# Reading a nanobody interface on a TetR-type protein

The surface covered by this nanobody was a largely helical face of an HTH tetR-type domain-containing protein from Actinomycetes, where aromatic and aliphatic side chains lay among charged ones. Every structure, contact and effect on binding described here came from a structure prediction model and is presumably a reasonable guess, but none was measured.

Target sequence: MSTDATPATDTRELIVAAAFTCFGRQGLQKATIVDIAKQAGVSRSTIYEYFSDKAAIVEACAEHASERFYREMAKAMDRGGTLEERLCAAAVFVTQARRVIASEKYFDEDAISLLLTKDAAVLLRECVEFFAPYLAAARLTGEVRKDLDVEAAGEWFARILFSLFSTPSPTLNLDDPDVTAEFVRAHVVRGFASERPRRR

Starting nanobody (VHH, 120 residues): EVQLVESGGGVVQPGGSLRLSCAASGFISFDGFNYWYRQAAGIERELIAAIYRSGKGAYVDSVKGRFTISRDNSENTMYLQMNSLRAEDTGLYYCATVVYGRPHSFRTYWGQGTLVTVSS

This is the structural model for those sequences.
Amino acid sequence: MSTDATPATDTRELIVAAAFTCFGRQGLQKATIVDIAKQAGVSRSTIYEYFSDKAAIVEACAEHASERFYREMAKAMDRGGTLEERLCAAAVFVTQARRVIASEKYFDEDAISLLLTKDAAVLLRECVEFFAPYLAAARLTGEVRKDLDVEAAGEWFARILFSLFSTPSPTLNLDDPDVTAEFVRAHVVRGFASERPRRR
Amino acid sequence: EVQLVESGGGVVQPGGSLRLSCAASGFISFDGFNYWYRQAAGIERELIAAIYRSGKGAYVDSVKGRFTISRDNSENTMYLQMNSLRAEDTGLYYCATVVYGRPHSFRTYWGQGTLVTVSS
């Protein structure tokens, strides 16, 4: 049985995928442009048509990983029926993703910590922008108080997610999804909810 | 290259109906969380409807029951069905989405808007 030629895959995407494989196999420091070219089935000169150096490839991998992370987080959040359920699902997704990343053969905790501090402002802004529509929609439905500052609430939540990802808890088992969800429900997003007016 | 294009606006009498479309091109898809805004003259743009990845819609009270947001992923198009239109529905209608996956340029994309006029 003859297979038709695979639909044209962007050569840039092939190089990025090959780089992921090489980085996972050998680590960021040891993987070379030659290794990536071999894995991708292209020449070194073809790689240089798309990327000026290895650092450019690493950046493209980070961009691709970020897109995948938020896409999968959105899928987890969409299972929830309320804002609270969606935000709890996001936090659980983050702590489960941390577990997977920490178990990688070439996990480099110091490099990840530096990334989360060196590029923190950009990463935080992206996270805030990701959550803003969810909070705005929840304000339409009355799930959150009408005076909620959506941008400030989004930044609050994003900062807590960064903390949950980067900082182990001294008292809670954040690897347990139920523990993480309850922490978020009770302590992180409680102030978002609509409040009854004071009676006189 | 990358565009959201609204269409379907026009002039309609009160009580009438319109169906707005938003076609996406480039790397944009509507399989996630998407929304419609409107802007009346002299007023800030307001979010009026959203559609979640699940397909569930959320609506501001003033349009709930009259407007329905939907999408057709095979056509890469999002819709806003507007029924029982009122004069206060007059305005410029924008579709919007957030594109994931650029660690340095996470962005909301907007269309140019389509005008809806409800006049007797």

Numbering runs sequentially along each chain and follows no antibody scheme.

At the start, the binder's CDR1 placed F33 against target P133 and Y134, Y35 against P133, and D31 in a salt bridge with R71. In CDR2, Y52 rested on target R86, Y134 and A137, R53 met D78, and K56 lay near the similarly charged R86. In CDR3, Y100 contacted target Y70, A74 and F130, while F106 also touched F130. From the framework, L47 reached target A136 and L140, and V60 met L140.

Each variant added one substitution to the best design so far, called the baseline, and was judged against it.

## 1. S105K

S105K appeared to improve predicted binding. In CDR3, the serine had only grazed target E126, whereas the longer lysine lay against it. Elsewhere, binder R53 gained contact with target A74, and binder Y100 lost target Y70. Greater reach and a positive charge plausibly suited this acidic neighbour, although no salt bridge was seen. K105 was carried forward.

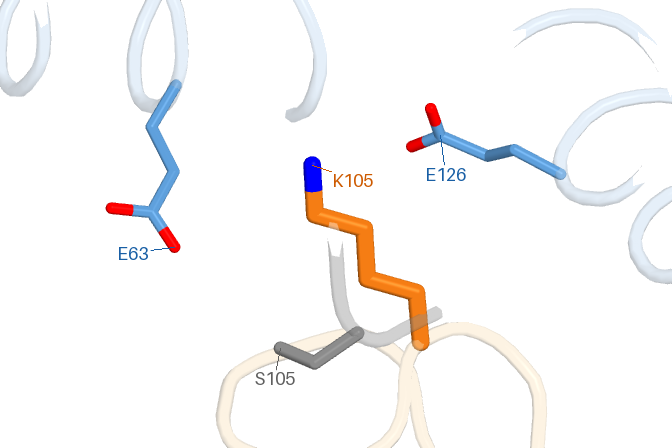
S105K beside target E63 and E126, with the old side chain in gray, the new one in orange and target residues in blue. Here and below, any dashes link polar atoms that lie close in one sampled model; the discussion ignores those that don't recur across predictions.

## 2. P103G

Versus the baseline, the P103G variant was predicted to be the stronger binder. The CDR3 proline had made no consistent target contact, but glycine formed a backbone hydrogen bond to target E63. Binder H104 also gained contact with E63 and a hydrogen bond to target E59. In CDR2, K56 bonded to the backbone of target G81, while S54 drew away from target D78. Removing proline's rigid ring probably let the loop settle against the helix. G103 joined the baseline.

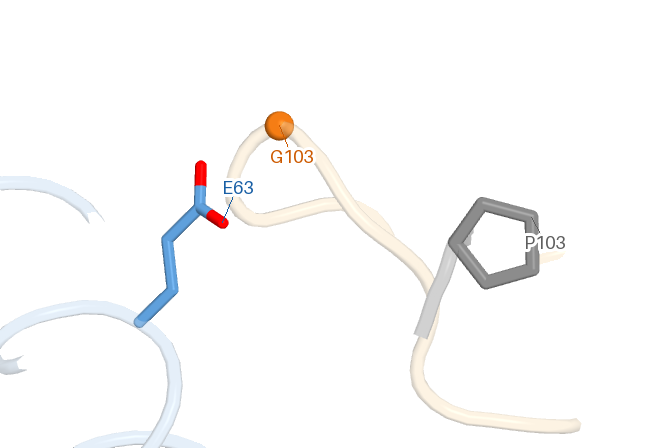
P103G beside target E63, with the old binder superimposed on the new pose.

## 3. F106M

The binder bearing F106M was modelled as engaging the target far less tightly than the baseline. The CDR3 phenylalanine had nestled among target Y70, E126, E129 and F130, with a backbone hydrogen bond to E129. Methionine kept those neighbours but lost the bond. Binder R53, K56 and H104 also lost their respective links to target A74, G81 and E59. A flexible chain may have anchored the loop less well than a flat ring.

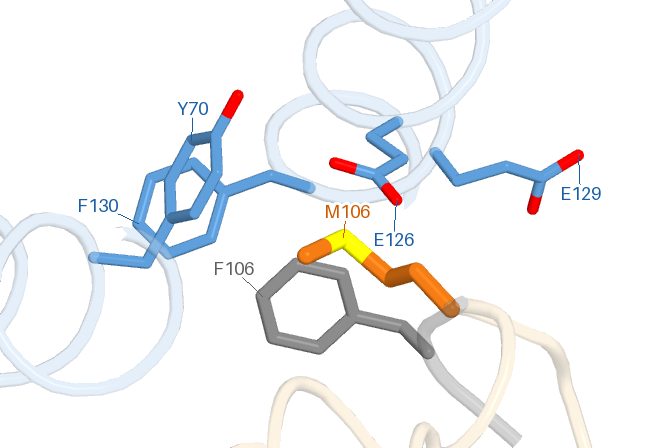
F106M among target Y70, E126, E129 and F130.

## 4. F106Y

The predicted effect of F106Y on binding was a reduction. Tyrosine preserved the backbone hydrogen bond to target E129 and the contacts with E129 and F130, but gave up Y70 and E126. Binder H104 lost its bond to target E59. The added hydroxyl perhaps prevented the ring from seating as phenylalanine had, and F106 stayed.

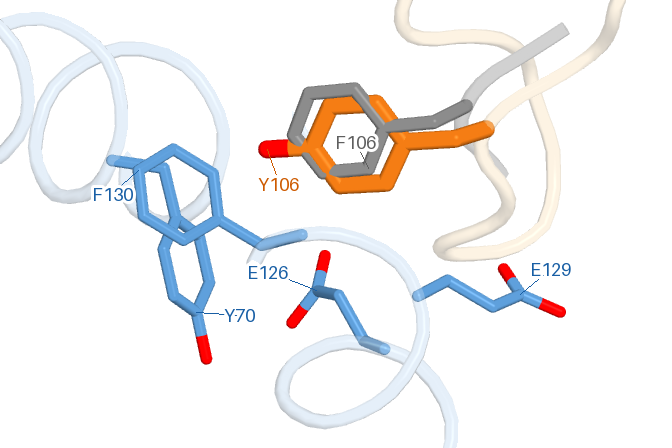
F106Y with target Y70, E126, E129 and F130.

## 5. F33P

With F33P, computed binding deteriorated sharply. In the baseline, this CDR1 phenylalanine spanned target P133, Y134 and A137, and proline no longer reached A137. Binder R53 left target A74 and approached the like-charged K75, although it and binder S54 gained backbone hydrogen bonds to target D78. Both the smaller nonpolar surface and proline's constrained backbone could have contributed.

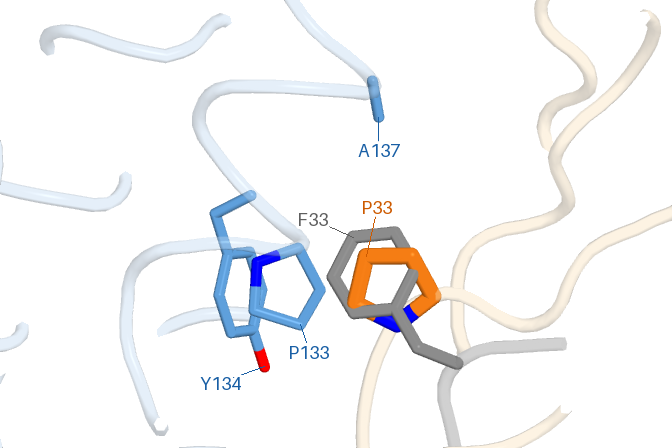
F33P beside target P133, Y134 and A137.

## 6. K105L

K105L appeared to impair binding in the prediction. In the current baseline, this CDR3 lysine only brushed target E129, while leucine settled against target R125. Direct contact therefore did not explain the ranking. Lysine's advantage over both serine and leucine may have come from a longer-range attraction to nearby target glutamates.

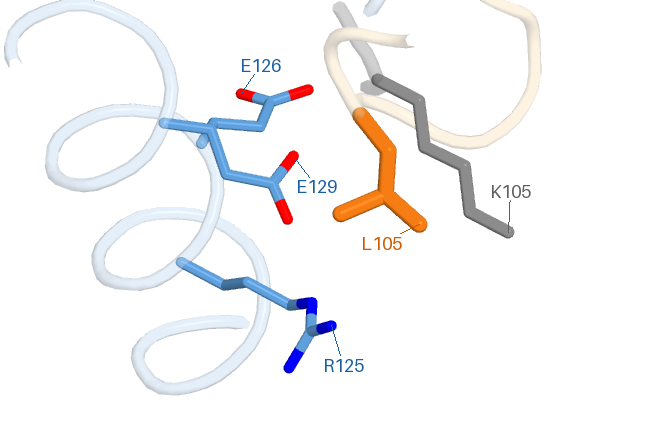
K105L near target R125, E126 and E129.

## 7. H104V

Against the baseline, H104V was expected to give a much weaker binder. The CDR3 histidine had hydrogen-bonded to target E59 and E126 while lying among A62, E63, V122, L123 and E126. Valine touched only E63, S66 and E126 and made neither bond. Binder Y100 also lost its hold on target E126, and binder K56 its bond to target G81, though binder V60 gained target L140. The site seemed to favor a ring able to meet both nonpolar and acidic partners.

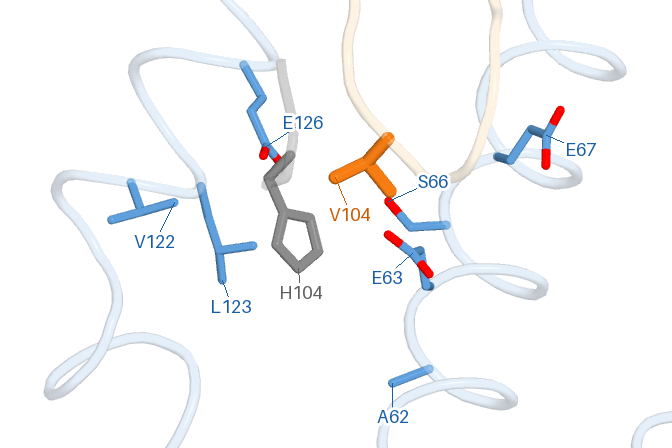
H104V amid target A62, E63, S66, E67, V122, L123 and E126.

## 8. F106D

Judged against the baseline, F106D caused a large reduction in predicted binding. Aspartate retained none of phenylalanine's stable contacts, and the binder changed pose. Binder Y100 moved from target S66 and E67 to Y70 and F130, binder V60 met target L140, and binder K56 lost its bond to target G81. A short, negative side chain was probably ill suited to a site lined with aromatic rings and glutamates.

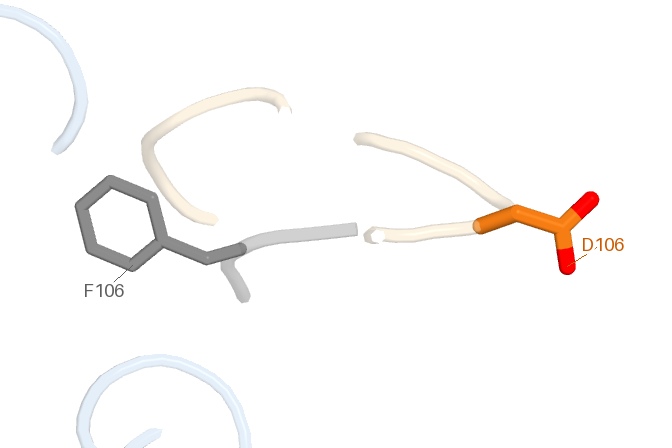
F106D, with the old binder superimposed on the new pose and no target residues drawn.

## 9. G103D

For G103D, modelled binding deteriorated. Glycine's backbone hydrogen bond to target E63 disappeared, and aspartate only skimmed E63 and R125. Elsewhere in CDR3, H104 no longer rested against target E126, although Y100 gained target E63 and K105 gained target R125. Aspartate may have been repelled by E63, and, like proline, it allowed less backbone freedom than glycine.

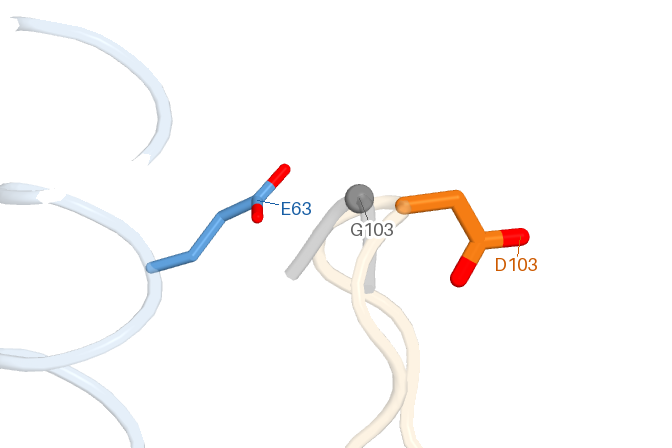
G103D beside target E63.

## 10. F33W

F33W appeared to impair predicted binding severely. Tryptophan kept target P133 and Y134, exchanged A137 for F130, and added a hydrogen bond to Y134. Binder R53, however, traded its salt bridge with target D78 for a backbone hydrogen bond, and binder H104 lost its bond to target E59, while binder V60 gained target L140. The larger ring may have made its local gains at the expense of the wider fit.

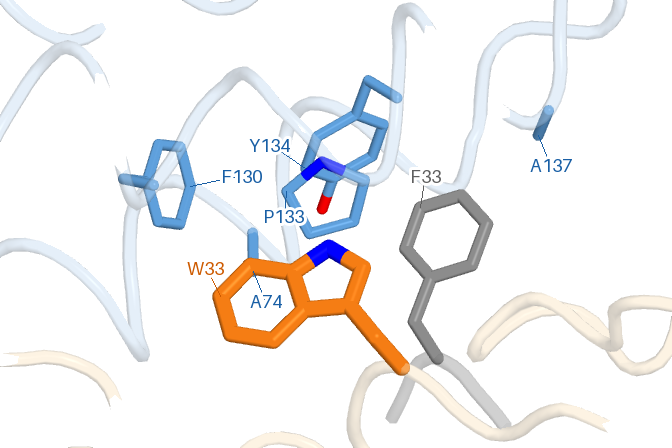
F33W with target A74, F130, P133, Y134 and A137.

## 11. Y100T

The Y100T substitution seemed, in the model, to weaken binding greatly. In the baseline, this CDR3 tyrosine lay against target S66, E67 and E126 and hydrogen-bonded to E126. With threonine, the binder could not be placed reliably, so there were no new contacts to interpret. Threonine may simply have been too short to bridge those residues.

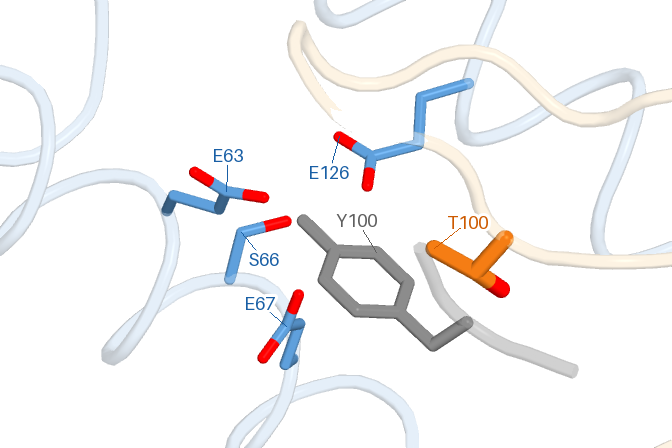
Y100T with target E63, S66, E67 and E126.

## 12. F33H

Compared with the baseline, the F33H variant was predicted to be much the weaker binder. Histidine retained target Y134 but lost P133 and A137. Binder R53 parted from target A74, and binder K56 from target G81 and R86. In CDR3, Y100 gained target E63, and both Y100 and H104 bonded to target K118. A smaller, polar ring probably covered the nonpolar patch poorly. Together with proline and tryptophan, it suggested a narrow preference for phenylalanine.

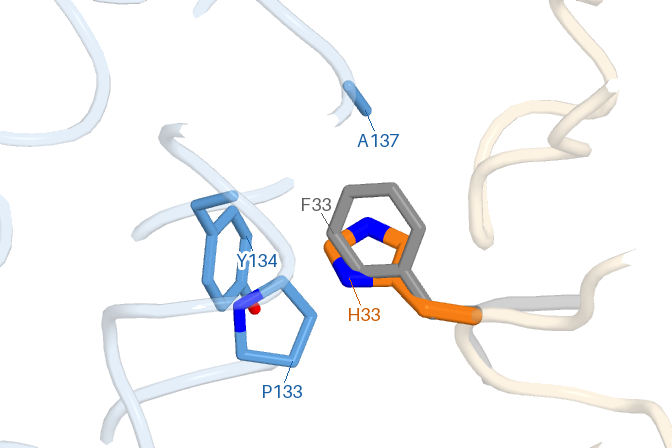
F33H beside target P133, Y134 and A137.

## 13. A58F

The binder carrying A58F was computed to hold the target far less tightly than the baseline. The CDR2 alanine had sat against target L140. Phenylalanine lost that contact and made only a glancing one with target R86, while binder R53 came near the positive target K75. There was probably room for a methyl group at L140, but not for a ring.

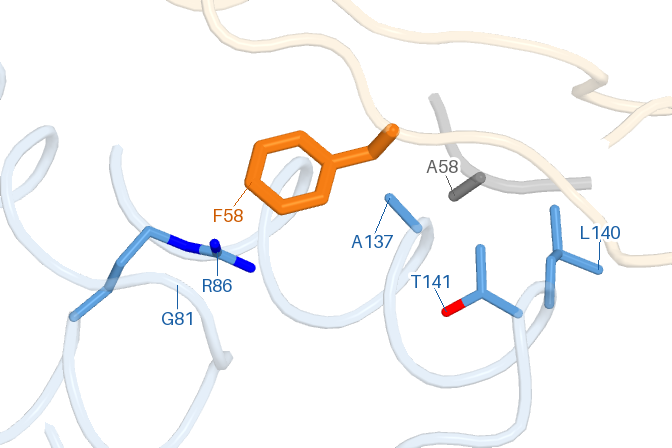
A58F near target G81, R86, A137, L140 and T141.

## 14. R102K

The computed effect of R102K on binding was about neutral. The CDR3 arginine had been near target R12, another positive residue, whereas lysine lightly touched target E63. Neither made a substantial favorable contact and the charge was conserved, which may explain the indifference. The baseline kept R102.

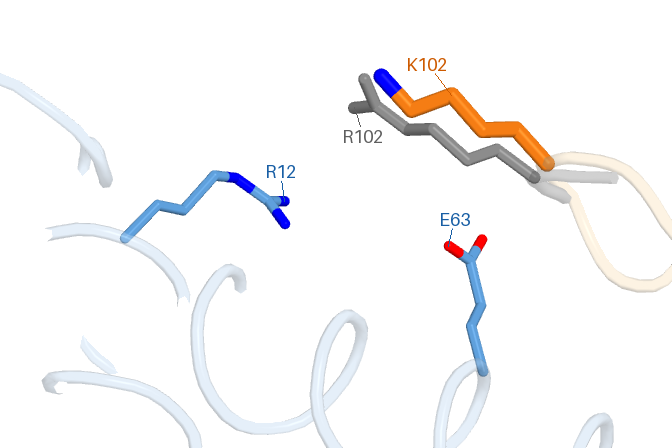
R102K with target R12 and E63.

## 15. F106V

With F106V, predicted binding declined relative to the baseline. Valine still touched target Y70, E126, E129 and F130, but the backbone hydrogen bond to E129 was gone and the binder shifted. Binder Y100 left target S66 and E126 for Y70 and F130, and binder V60 gained target L140. Hydrophobicity alone seemed insufficient here, though the contacts did not explain why valine cost less than methionine.

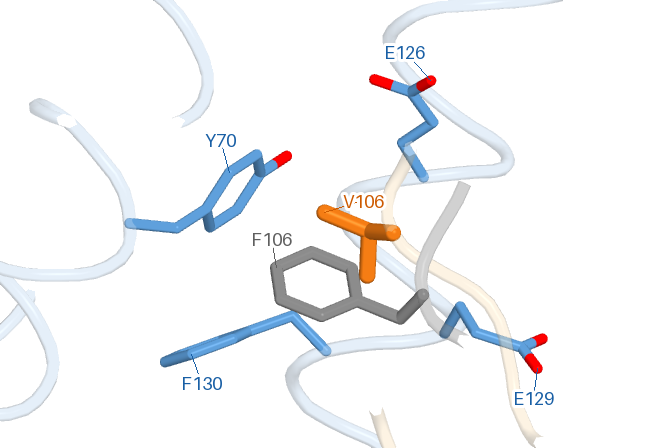
F106V among target Y70, E126, E129 and F130.

## 16. Y100N

Y100N appeared to impair modelled binding greatly. Asparagine lost tyrosine's close contacts and its hydrogen bond to target E126, and merely grazed E67 and R71. Along the loop, R102 moved away from target R12, and G103 and H104 lost their respective bonds to target E63 and E59. A new salt bridge from binder K105 to target E126 did not compensate. As with threonine, polarity without a ring's reach seemed inadequate.

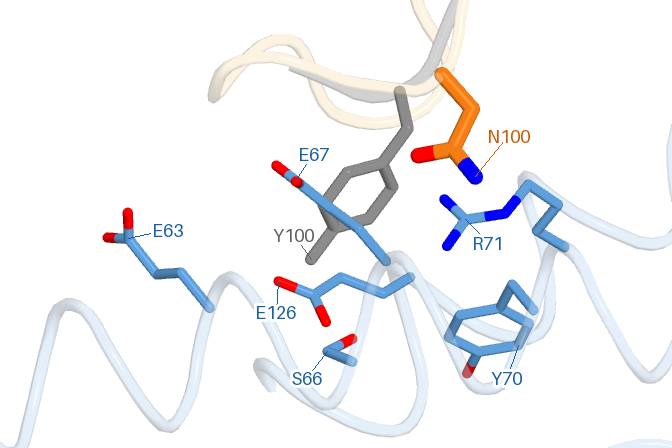
Y100N near target E63, S66, E67, Y70, R71 and E126.

## 17. Y100H

Versus the baseline, the Y100H variant was expected to be the stronger binder. Histidine preserved the hydrogen bond to target E126 and the contact with E67, and it leaned on Y70 in place of S66 and E126. Unlike threonine and asparagine, it offered an aromatic ring as well as hydrogen bonding, and its compact shape may have fitted better than tyrosine's. H100 entered the baseline.

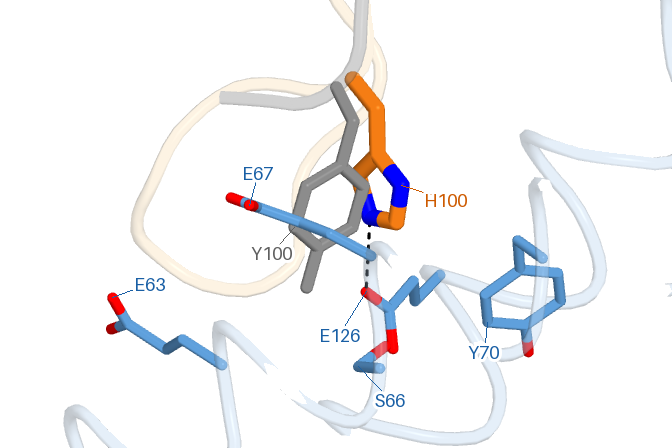
Y100H among target E63, S66, E67, Y70 and E126.

## 18. S54D

The binder bearing S54D was predicted to engage the target about as tightly as the baseline. The CDR2 serine had scarcely reached target D78. Aspartate formed a salt bridge with target R86 but also pressed against the negative D78, so attraction and repulsion plausibly cancelled. S54 was retained.

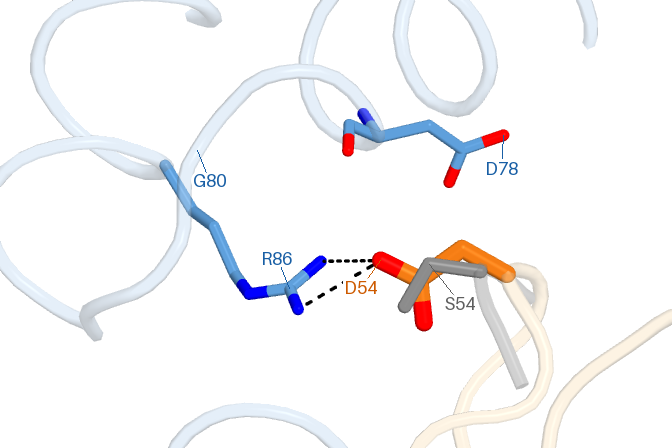
S54D beside target D78, G80 and R86.

## The resulting design and the target's preferences

The best design overall carried Y100H/P103G/S105K. It was predicted to bind far better than the starting nanobody, and its interface was modelled with confidence.

Final sequence: EVQLVESGGGVVQPGGSLRLSCAASGFISFDGFNYWYRQAAGIERELIAAIYRSGKGAYVDSVKGRFTISRDNSENTMYLQMNSLRAEDTGLYYCATVVHGRGHKFRTYWGQGTLVTVSS

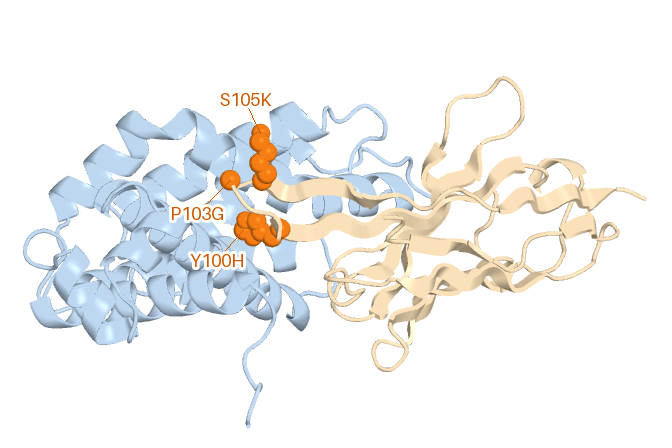
The whole final complex, with the target in pale blue, the binder in pale orange and the side chains that differ from the start as orange spheres.

The predictions favored phenylalanine at two binder positions: F33 over target P133 and Y134, and F106 among target Y70, E126, E129 and F130. Every replacement tried at either position fared worse, even the aromatic ones.

Around the target's glutamates, they favored a CDR3 with a hydrogen-bonding ring at position 100, histidine ahead of tyrosine, and another histidine at 104, both bonded to target E126. Glycine was preferred at 103, where the backbone met target E63, and lysine at 105. In CDR2, a small alanine at 58 suited target L140. Binder L47, Y52, R53 and K56 completed the interface, with R53 salt-bridged to target D78, but their importance went untested. Positions 54 and 102 each tolerated the one substitution tried.

The predictions argued against short polar side chains at 100, aspartate at 103 or 106, the aliphatic replacements tried at 104 and 105, and bulk at 58. They also favored judging the interface as a whole, since a new local contact often came with losses elsewhere.